The target is Cmr5, a bacterial protein associated with type III-B CRISPR systems. Its site is a mostly helical surface, where aromatic side chains lie among polar and charged ones, and the binder is a nanobody of 120 residues.

The target sequence: MTREQRRAKSTFERVSQHQGKEKTWRDQYGGMAHKIPVLVRQAGLAQTLAFVESRGKDPHRMLLADLAKTVELSKDALLKQSREAPLGEYLRLTREVLAVAQWYKRFAQSVLDVEAGAEE

The starting nanobody: QVQLQESGGGSVQAGGSLRLSCVASGSISSALSMDWYRQAPGKQRELVAGIPNFGLPVYGDFVKGRFTISRDNAKNTVYLQMDSLKPEDTAVYYCAALYMDEDLITYRYWGHGTQVTVSS

Predicted starting complex, target first:
């Protein structure tokens, strides 16, 4: 199984667990999932993760936890490393989070039925 | 291309039971998920139940233990056992299958739907 196939499978397993949530919950989770890749590219990893955490709603907290687990970290470790990692580790983590976040965006649409622009 | 055909819908009194079936023209064991959705007139389509190829079944929050999804891979069939039916369960019920190809593109197939009507 390729690295990208592992990312897709791991992301699907986590996103599919939210498929039965109410539309408002799914829109908040999925709407944010749609935004993370562009936010990371424009504002960087640390600012993006801080922004998502500051929104503070349960779906956003769950998205951070899911994202962290997919890159094999706890949420607290992901946040801490985004603030404190040396540059080389920070850039590697940024690339890994971005690759995984693209799958969260895709499955927000195909699994949770959440379009880009949904109110997060 | 997968074709899905639902059966087992009909009219039932509140408190009654129905068992829906969905037969697929292709292998359901290779699907990422086999799902049941419903749509009542004037409402948005919503997940009733899904059974991913890995992990536990998921249910819409409104199900509250009343429905059970299952599958029989040998018959290429997915089932929805619906118990303790209520008038608000009245809807067209759709079978859906989510696949991922070897290029990691996801696509979803829909059945034609079966009407469930629950009288008070």
């Amino acid at each position: 199984m390729t690295r990208e196939q592992r990312r897709a499978k791991s992301t699907f397993e986590r996103v599919s667990q939210h498929q039965g949530k109410e539309k408002t919950w799914r829109d908040q989770y999925g709407g944010m999932a749609h935004k993370i890749p562009v936010l990371v590219r424009q504002a960087g990893l640390a600012q993006t993760l801080a922004f998502v955490e500051s929104r503070g709603k349960d779906p956003h907290r769950m998205l951070l936890a899911d994202l962290a687990k997919t890159v094999e970290l706890s949420k607290d470790a992901l946040l801490k490393q985004s603030r404190e990692a040396p540059l080389g580790e920070y850039l590697r983590l940024t690339r890994e989070v971005l690759a995984v976040a693209q799958w969260y965006k895709r499955f927000a649409q195909s699994v949770l039925d959440v379009e880009a622009g949904a109110e997060e | 291309q997968v074709q899905l055909q639902e059966s087992g819908g009909g009219s039932v009194q509140a408190g009654g039971s129905l068992r829906l079936s969905c037969v697929a023209s292709g292998s359901i064991s290779s699907a990422l998920s086999m799902d049941w959705y419903r749509q009542a007139p004037g409402k948005q389509r919503e997940l009733v139940a899904g059974i991913p190829n890995f992990g536990l079944p998921v249910y819409g929050d409104f199900v509250k233990g009343r429905f059970t999804i299952s599958r029989d891979n040998a018959k290429n069939t997915v089932y929805l056992q619906m118990d303790s039916l209520k008038p608000e369960d009245t809807a067209v019920y759709y079978c859906a299958a989510l696949y991922m190809d070897e290029d990691l593109i996801t696509y979803r197939y829909w059945g034609h739907g079966t009407q469930v009507t629950v009288s008070s």

Numbering runs sequentially along each chain, without an antibody scheme. Every structure and every conclusion about binding here comes from computation, not measurement.

At the outset, the nanobody's CDR1 and CDR2 loops gather around target Phe12, while CDR3 reaches across to target Trp103 and Phe107. All swaps are in the nanobody. Each design is compared with the reference, the best so far, which begins as the starting sequence.

Suppose we could order p.Tyr59Gln/p.Leu98Asn. In CDR2, Tyr59 grazes target Gly20, and in CDR3, Leu98 rests on target Phe12. Would it bind better or worse than the reference? Worse; predicted binding drops. Both new residues keep those contacts, but binder Met100 loses target Trp103. A polar amide is probably a poorer neighbour for an aromatic ring than leucine, though either swap could be responsible.

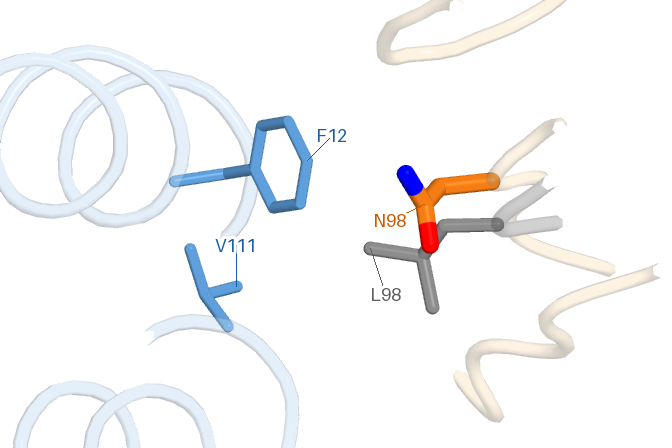
The p.Leu98Asn swap near target Phe12 and Val111, with the old side chain gray, the new one orange and target residues blue. The close-ups each come from a single predicted structure, whose polar contacts are dashed; the discussion ignores those that don't recur across predictions.

Is p.Leu32Gln/p.Tyr59Phe going to bind worse, given that Leu32 in CDR1 lies against target Phe12 and Tyr59 only brushes target Gly20? Yes, far worse in the prediction, which finds no reliable placement for the nanobody. Losing nonpolar cover over Phe12 is a plausible cause, but the swaps are not tested separately.

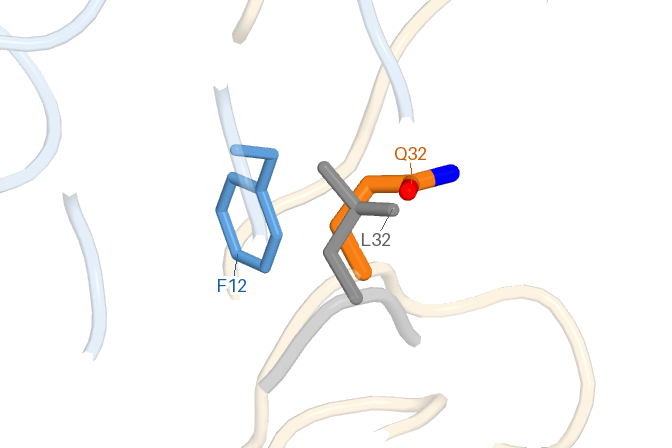
The p.Leu32Gln swap beside target Phe12.

Thinking next of CDR2's Pro52, which touches target Phe12, and CDR3's Arg108, which hydrogen bonds to the backbone of target Ser110, does p.Pro52Thr/p.Arg108Lys bind more tightly? Yes, it is predicted to, and it becomes the reference. Threonine and lysine preserve both interactions, while binder Phe54 and Val58 let go of target Lys9 and Gln17, respectively. These contacts do not explain the gain or tell us which swap supplies it.

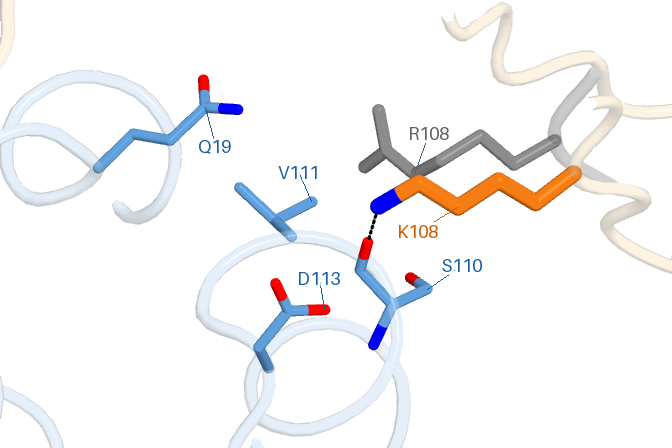
The p.Arg108Lys swap with target Gln19, Ser110, Val111 and Asp113.

True or false: would p.Leu32Ile/p.Leu56Gly/p.Val58Thr cost binding? Leu32 sits on target Phe12, and in CDR2, Leu56 skims target Gln17 while Val58 leans on target Gln19. True, the predicted loss is large, with no dependable bound structure. Glycine removes a side chain, threonine adds polarity and isoleucine shifts a branch, so several small disturbances may add up.

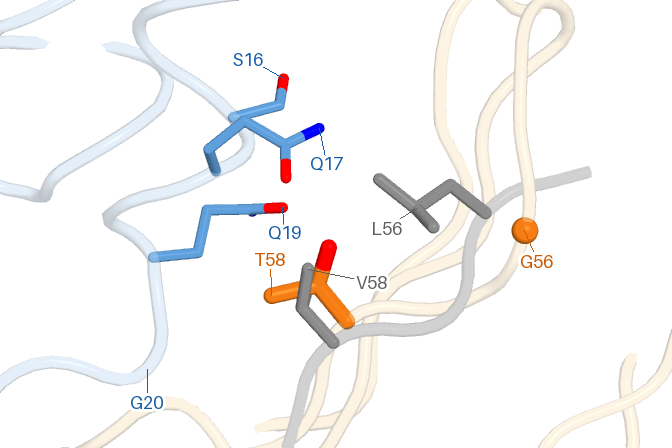
The p.Val58Thr and p.Leu56Gly swaps near target Ser16, Gln17, Gln19 and Gly20.

Say we are considering p.Lys108Tyr, replacing the lysine that hydrogen bonds to the backbone of target Ser110. Better or worse than the reference? Much worse, by prediction, and the complex no longer takes a trustworthy shape. Lysine and arginine both offer a flexible, positively charged donor near target Asp113, which a rigid, neutral ring probably cannot imitate.

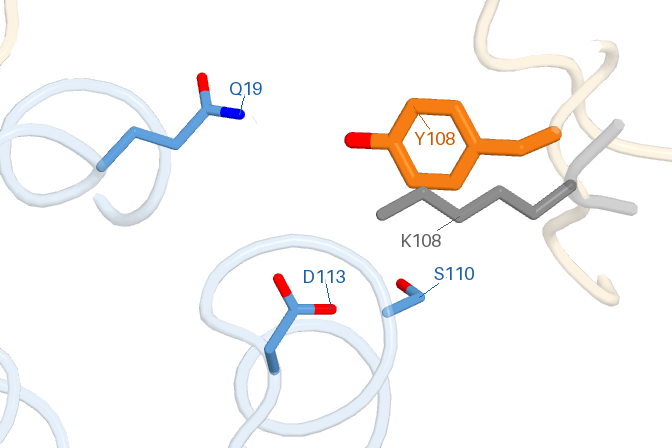
The p.Lys108Tyr swap with target Gln19, Ser110 and Asp113.

Thr106 in CDR3 only just reaches target Phe107, so is p.Thr106Ile going to bind worse? No, it is predicted to bind better, and we carry it forward as the reference. Isoleucine settles against Phe107, while binder Met100 gives up that ring. It keeps threonine's branched shape but trades the hydroxyl for more hydrocarbon, which likely suits an aromatic surface.

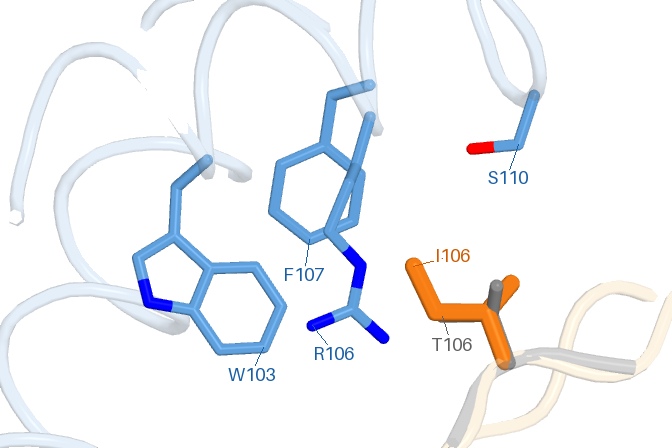
The p.Thr106Ile swap with target Trp103, Arg106, Phe107 and Ser110.

With Val58 against target Gln19 and Ile106 against target Phe107, does p.Val58Phe/p.Ile106Met bind more tightly? No; modelled binding is far weaker, and the nanobody's position is uncertain. Both replacements are hydrophobic, so shape may be the trouble: phenylalanine could crowd its site, or flexible methionine could fit less snugly.

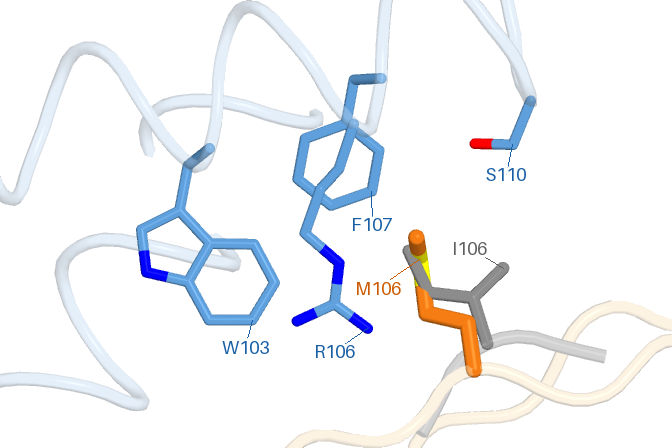
The p.Ile106Met swap with target Trp103, Arg106, Phe107 and Ser110.

In CDR1, Asp35 hydrogen bonds to target Gln19, while Ser33 and CDR2's Asn53 lightly touch target Phe12. Is it true or false that p.Ser33Trp/p.Asp35Gln/p.Asn53Ile would give up some binding? True, a great deal is predicted to go, and no convincing complex emerges. Tryptophan may be too bulky here, or the longer glutamine may misplace the hydrogen bond.

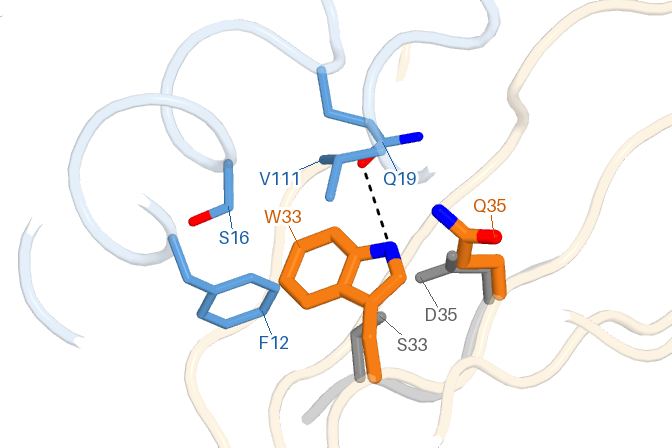
The p.Ser33Trp and p.Asp35Gln swaps near target Phe12, Ser16, Gln19 and Val111.

If we order p.Ile106Ser, changing the residue that lies on target Phe107, should we expect better or worse binding? Worse; predicted binding falls steeply. Serine merely grazes target Ser110, and binder Met100 regains Phe107 while losing target Ala8. With serine and threonine both trailing isoleucine in single swaps, this position appears to need enough nonpolar bulk to meet the ring.

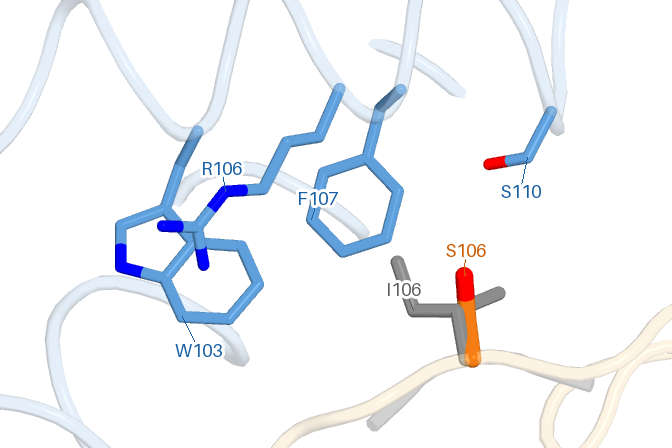
The p.Ile106Ser swap with target Trp103, Arg106, Phe107 and Ser110.

Is p.Ser33Pro/p.Asp35Ser going to bind worse, when Ser33 brushes target Phe12 and Asp35 hydrogen bonds to target Gln19? Yes, far worse as computed, with no settled binding arrangement. Proline may distort CDR1, and serine may be too short to reach Gln19, but we cannot separate these effects.

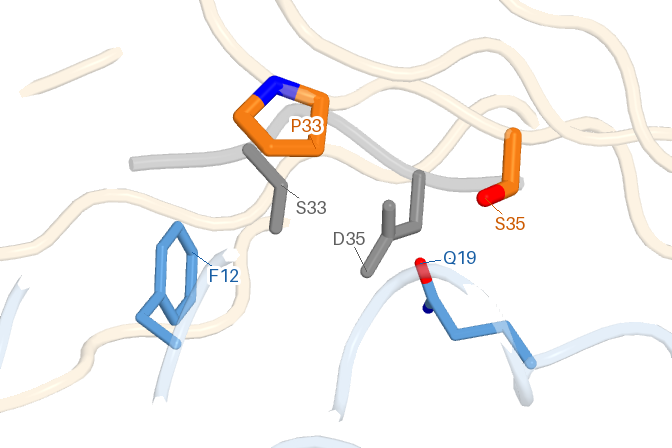
The p.Asp35Ser and p.Ser33Pro swaps near target Phe12 and Gln19.

Does p.Leu32Asn/p.Asp35Asn/p.Leu98Phe bind more tightly? In the reference, Leu32 meets target Phe12, Asp35 bonds to target Gln19, and Leu98 only skims target Phe12, Ser110 and Val111. No; predicted binding is much weaker. The asparagines keep the old contacts and Phe98 presses on Phe12 and Val111, but binder Thr52 and Phe54 both leave Phe12, with Thr52 now hydrogen bonding to target Glu13. The cluster around that ring seems to rearrange for the worse.

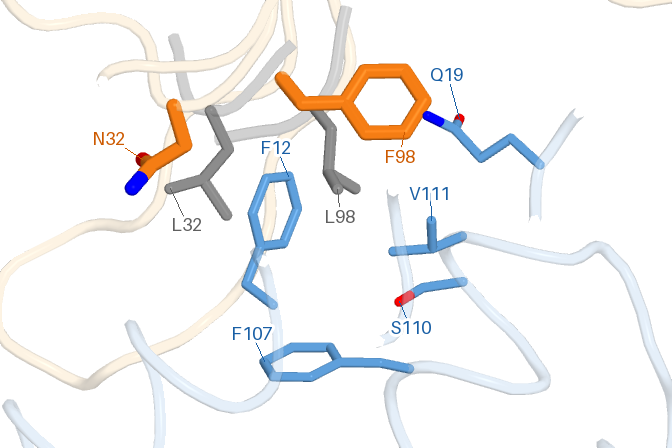
The p.Leu98Phe and p.Leu32Asn swaps with target Phe12, Gln19, Phe107, Ser110 and Val111.

Ser30 in CDR1 has no steady partner, while in CDR3, Met100 touches target Ala8 and Trp103, and Glu102 grazes target Gln5. True or false: would p.Ser30Thr/p.Met100Leu/p.Glu102Asp cost binding? False; predicted binding stays about the same, and the reference stands. Leu100 holds Trp103 without Ala8, binder Leu98 closes onto target Phe12, and neither Thr30 nor Asp102 makes steady contact. These conservative swaps apparently preserve what matters.

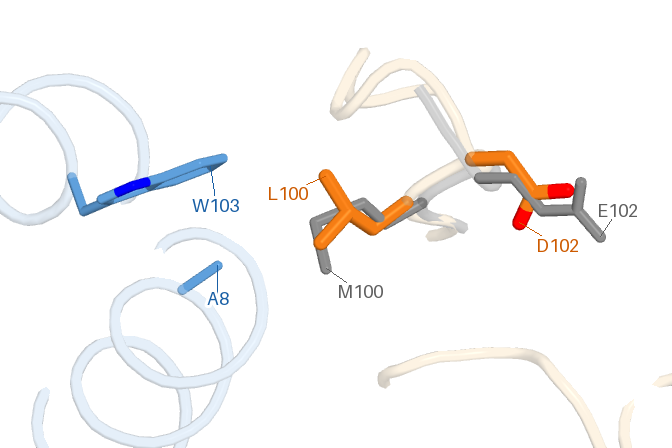
The p.Met100Leu and p.Glu102Asp swaps near target Ala8 and Trp103.

Suppose p.Leu104Phe/p.Ile106Gln is on offer. Leu104 in CDR3 nestles against target Glu4, Gln5 and Trp103, and Ile106 against target Phe107. Would it bind better or worse? Far worse, the prediction says. Both replacements keep those partners, and Gln106 even adds a hydrogen bond to target Ser110, though binder Met100 loses target Ala8. That bond may not repay placing a polar amide against Phe107, and the larger Phe104 may also contribute.

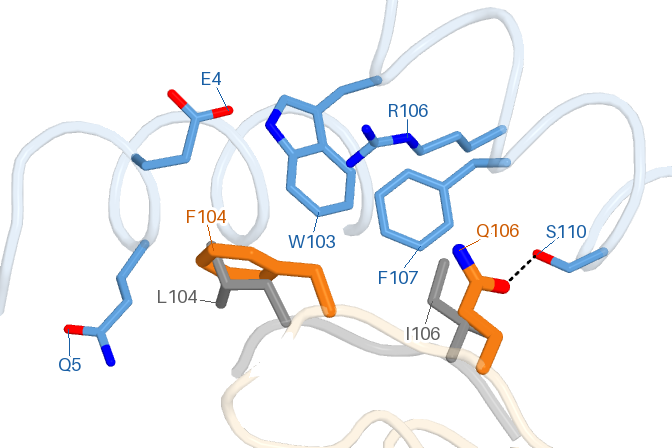
The p.Leu104Phe and p.Ile106Gln swaps with target Glu4, Gln5, Trp103, Arg106, Phe107 and Ser110.

Is p.Leu32Met/p.Leu104Tyr going to bind worse, with Leu32 now on target Phe12 and Leu104 on target Glu4, Gln5 and Trp103? Yes, predicted binding is worse. The old contacts survive, Met32 also reaches target Phe107, and Tyr104 adds a hydrogen bond to target Thr2. The contacts alone do not account for the decline.

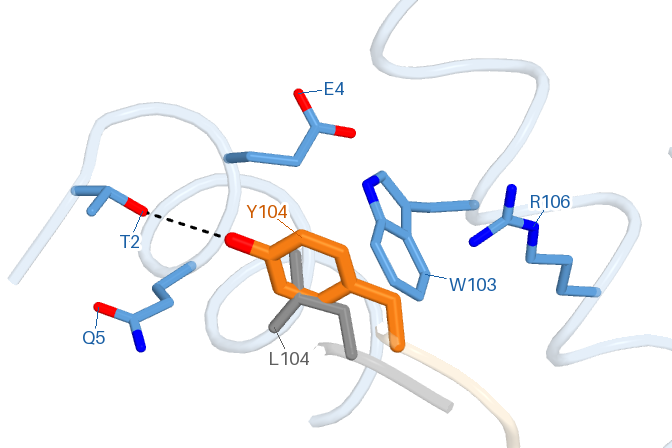
The p.Leu104Tyr swap with target Thr2, Glu4, Gln5, Trp103 and Arg106.

Ser33 brushes target Phe12 and Thr52 rests on it, so does p.Ser33Gly/p.Thr52Pro bind more tightly? No; computed binding is far weaker, without a credible docked arrangement. Proline is compatible with the starting complex, so suspicion falls on glycine loosening CDR1, or on the combination.

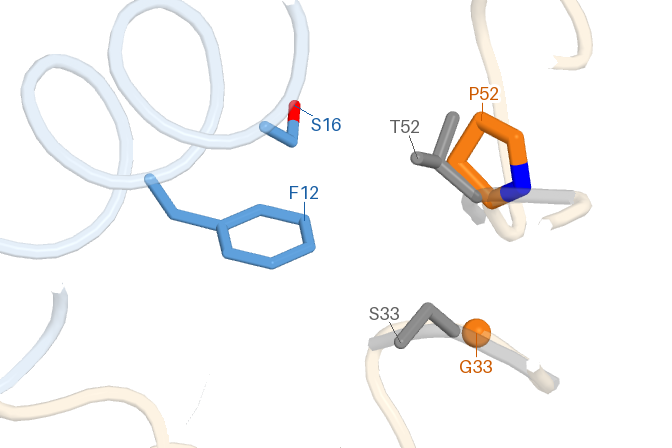
The p.Thr52Pro and p.Ser33Gly swaps, overlaid on the reference pose, near target Phe12 and Ser16.

True or false: would p.Ile28Thr/p.Pro57Ala/p.Met100Leu lose binding? Ile28 in CDR1 and Pro57 in CDR2 have no steady target contact, and Met100 touches target Ala8 and Trp103. False; it gains predicted binding and becomes the reference. Thr28 and Ala57 stay clear of the target, and Leu100 keeps only Trp103. Elsewhere, binder Leu56, Leu98 and Ile106 pick up target Ser16, Phe12 and Trp103, respectively. Since Leu100 brings no gain in its earlier combination, the other swaps may help indirectly, perhaps by letting the loops settle.

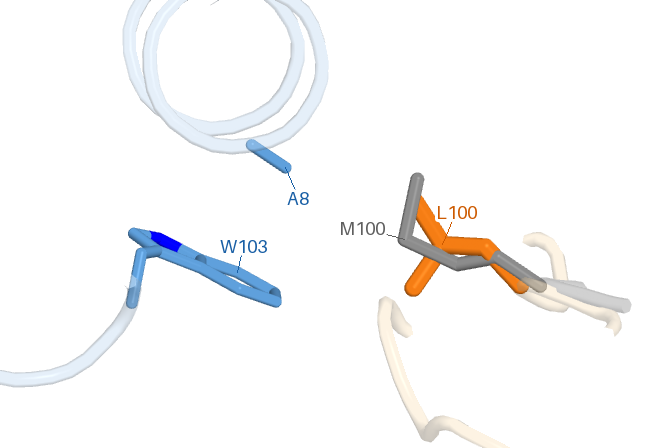
The p.Met100Leu swap beside target Ala8 and Trp103.

Imagine ordering p.Leu56Ser/p.Leu98Met, where Leu56 lies along target Ser16 and Gln17 and Leu98 meets target Phe12. Better or worse? Worse; predicted binding drops sharply. Ser56 makes no steady contact. Met98 spreads over target Phe12, Phe107, Ser110 and Val111, while binder Ile106 loses target Trp103. Methionine may displace its neighbour, or the missing CDR2 packing may outweigh its wider reach.

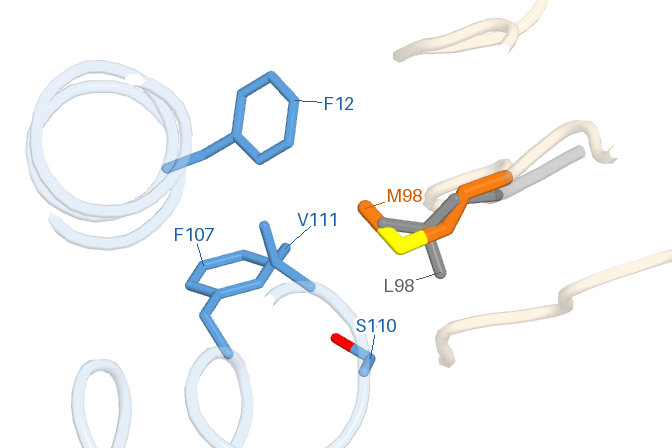
The p.Leu98Met swap with target Phe12, Phe107, Ser110 and Val111.

Is p.Leu56Tyr/p.Leu98Asp/p.Leu100His going to bind worse? Leu56 covers target Ser16 and Gln17, Leu98 meets target Phe12, and Leu100 meets target Trp103. Yes, far worse by prediction, leaving the bound arrangement in doubt. A charge beside Phe12 is a likely burden, though the rings introduced at the other positions could fit poorly too.

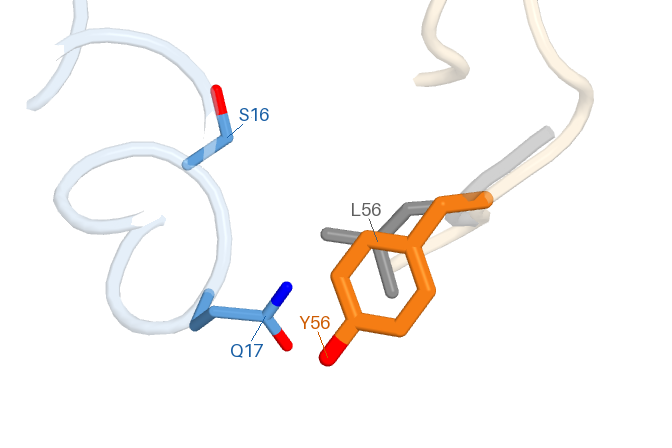
The p.Leu56Tyr swap, overlaid on the reference pose, near target Ser16 and Gln17.

The best design overall is therefore p.Ile28Thr/p.Pro52Thr/p.Pro57Ala/p.Met100Leu/p.Thr106Ile/p.Arg108Lys. It is predicted to bind far better than the starting nanobody, with a confidently modelled interface.

Its sequence: QVQLQESGGGSVQAGGSLRLSCVASGSTSSALSMDWYRQAPGKQRELVAGITNFGLAVYGDFVKGRFTISRDNAKNTVYLQMDSLKPEDTAVYYCAALYLDEDLIIYKYWGHGTQVTVSS

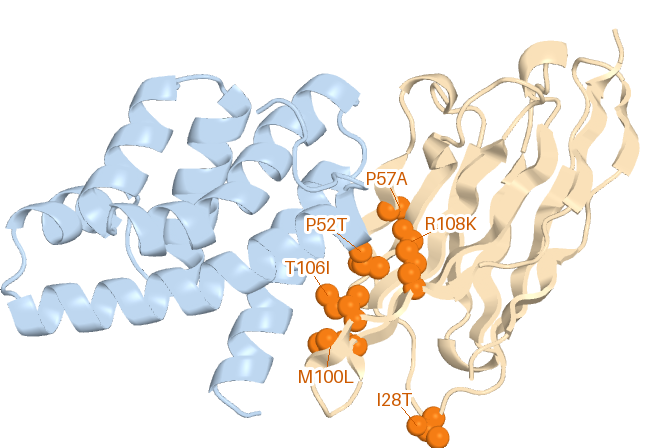
The whole final complex, with the target pale blue, the nanobody pale orange and side chains that differ from the start as orange spheres.

What does this target want from a binder? The predictions favor close nonpolar packing on its aromatic rings. Binder Leu32, Thr52, Phe54 and Leu98 surround target Phe12, while binder Leu100, Leu104 and Ile106 cover target Trp103. Ile106 also meets target Arg106 and Phe107, and single swaps support a branched, hydrophobic side chain there. Binder Leu56 and Val58 extend the packing along target Ser16, Gln17 and Gln19.

Around this core, the predictions favor well-placed polar groups. Binder Asp35 hydrogen bonds to target Gln19, and framework Tyr37 to target Asp113. Binder position 108 appears to need a flexible positive side chain, with lysine both bonding to the backbone of target Ser110 and forming a salt bridge with Asp113.

The clearest things to avoid are serine at binder position 106 and tyrosine at 108. Every design that changes binder Leu32, Ser33, Asp35, Leu56, Val58, Leu98 or Leu104 also loses predicted binding, though always with other swaps present, so keeping them is prudent without each being shown essential. Extra bulk or an added hydrogen bond is no guarantee of a predicted gain on this surface.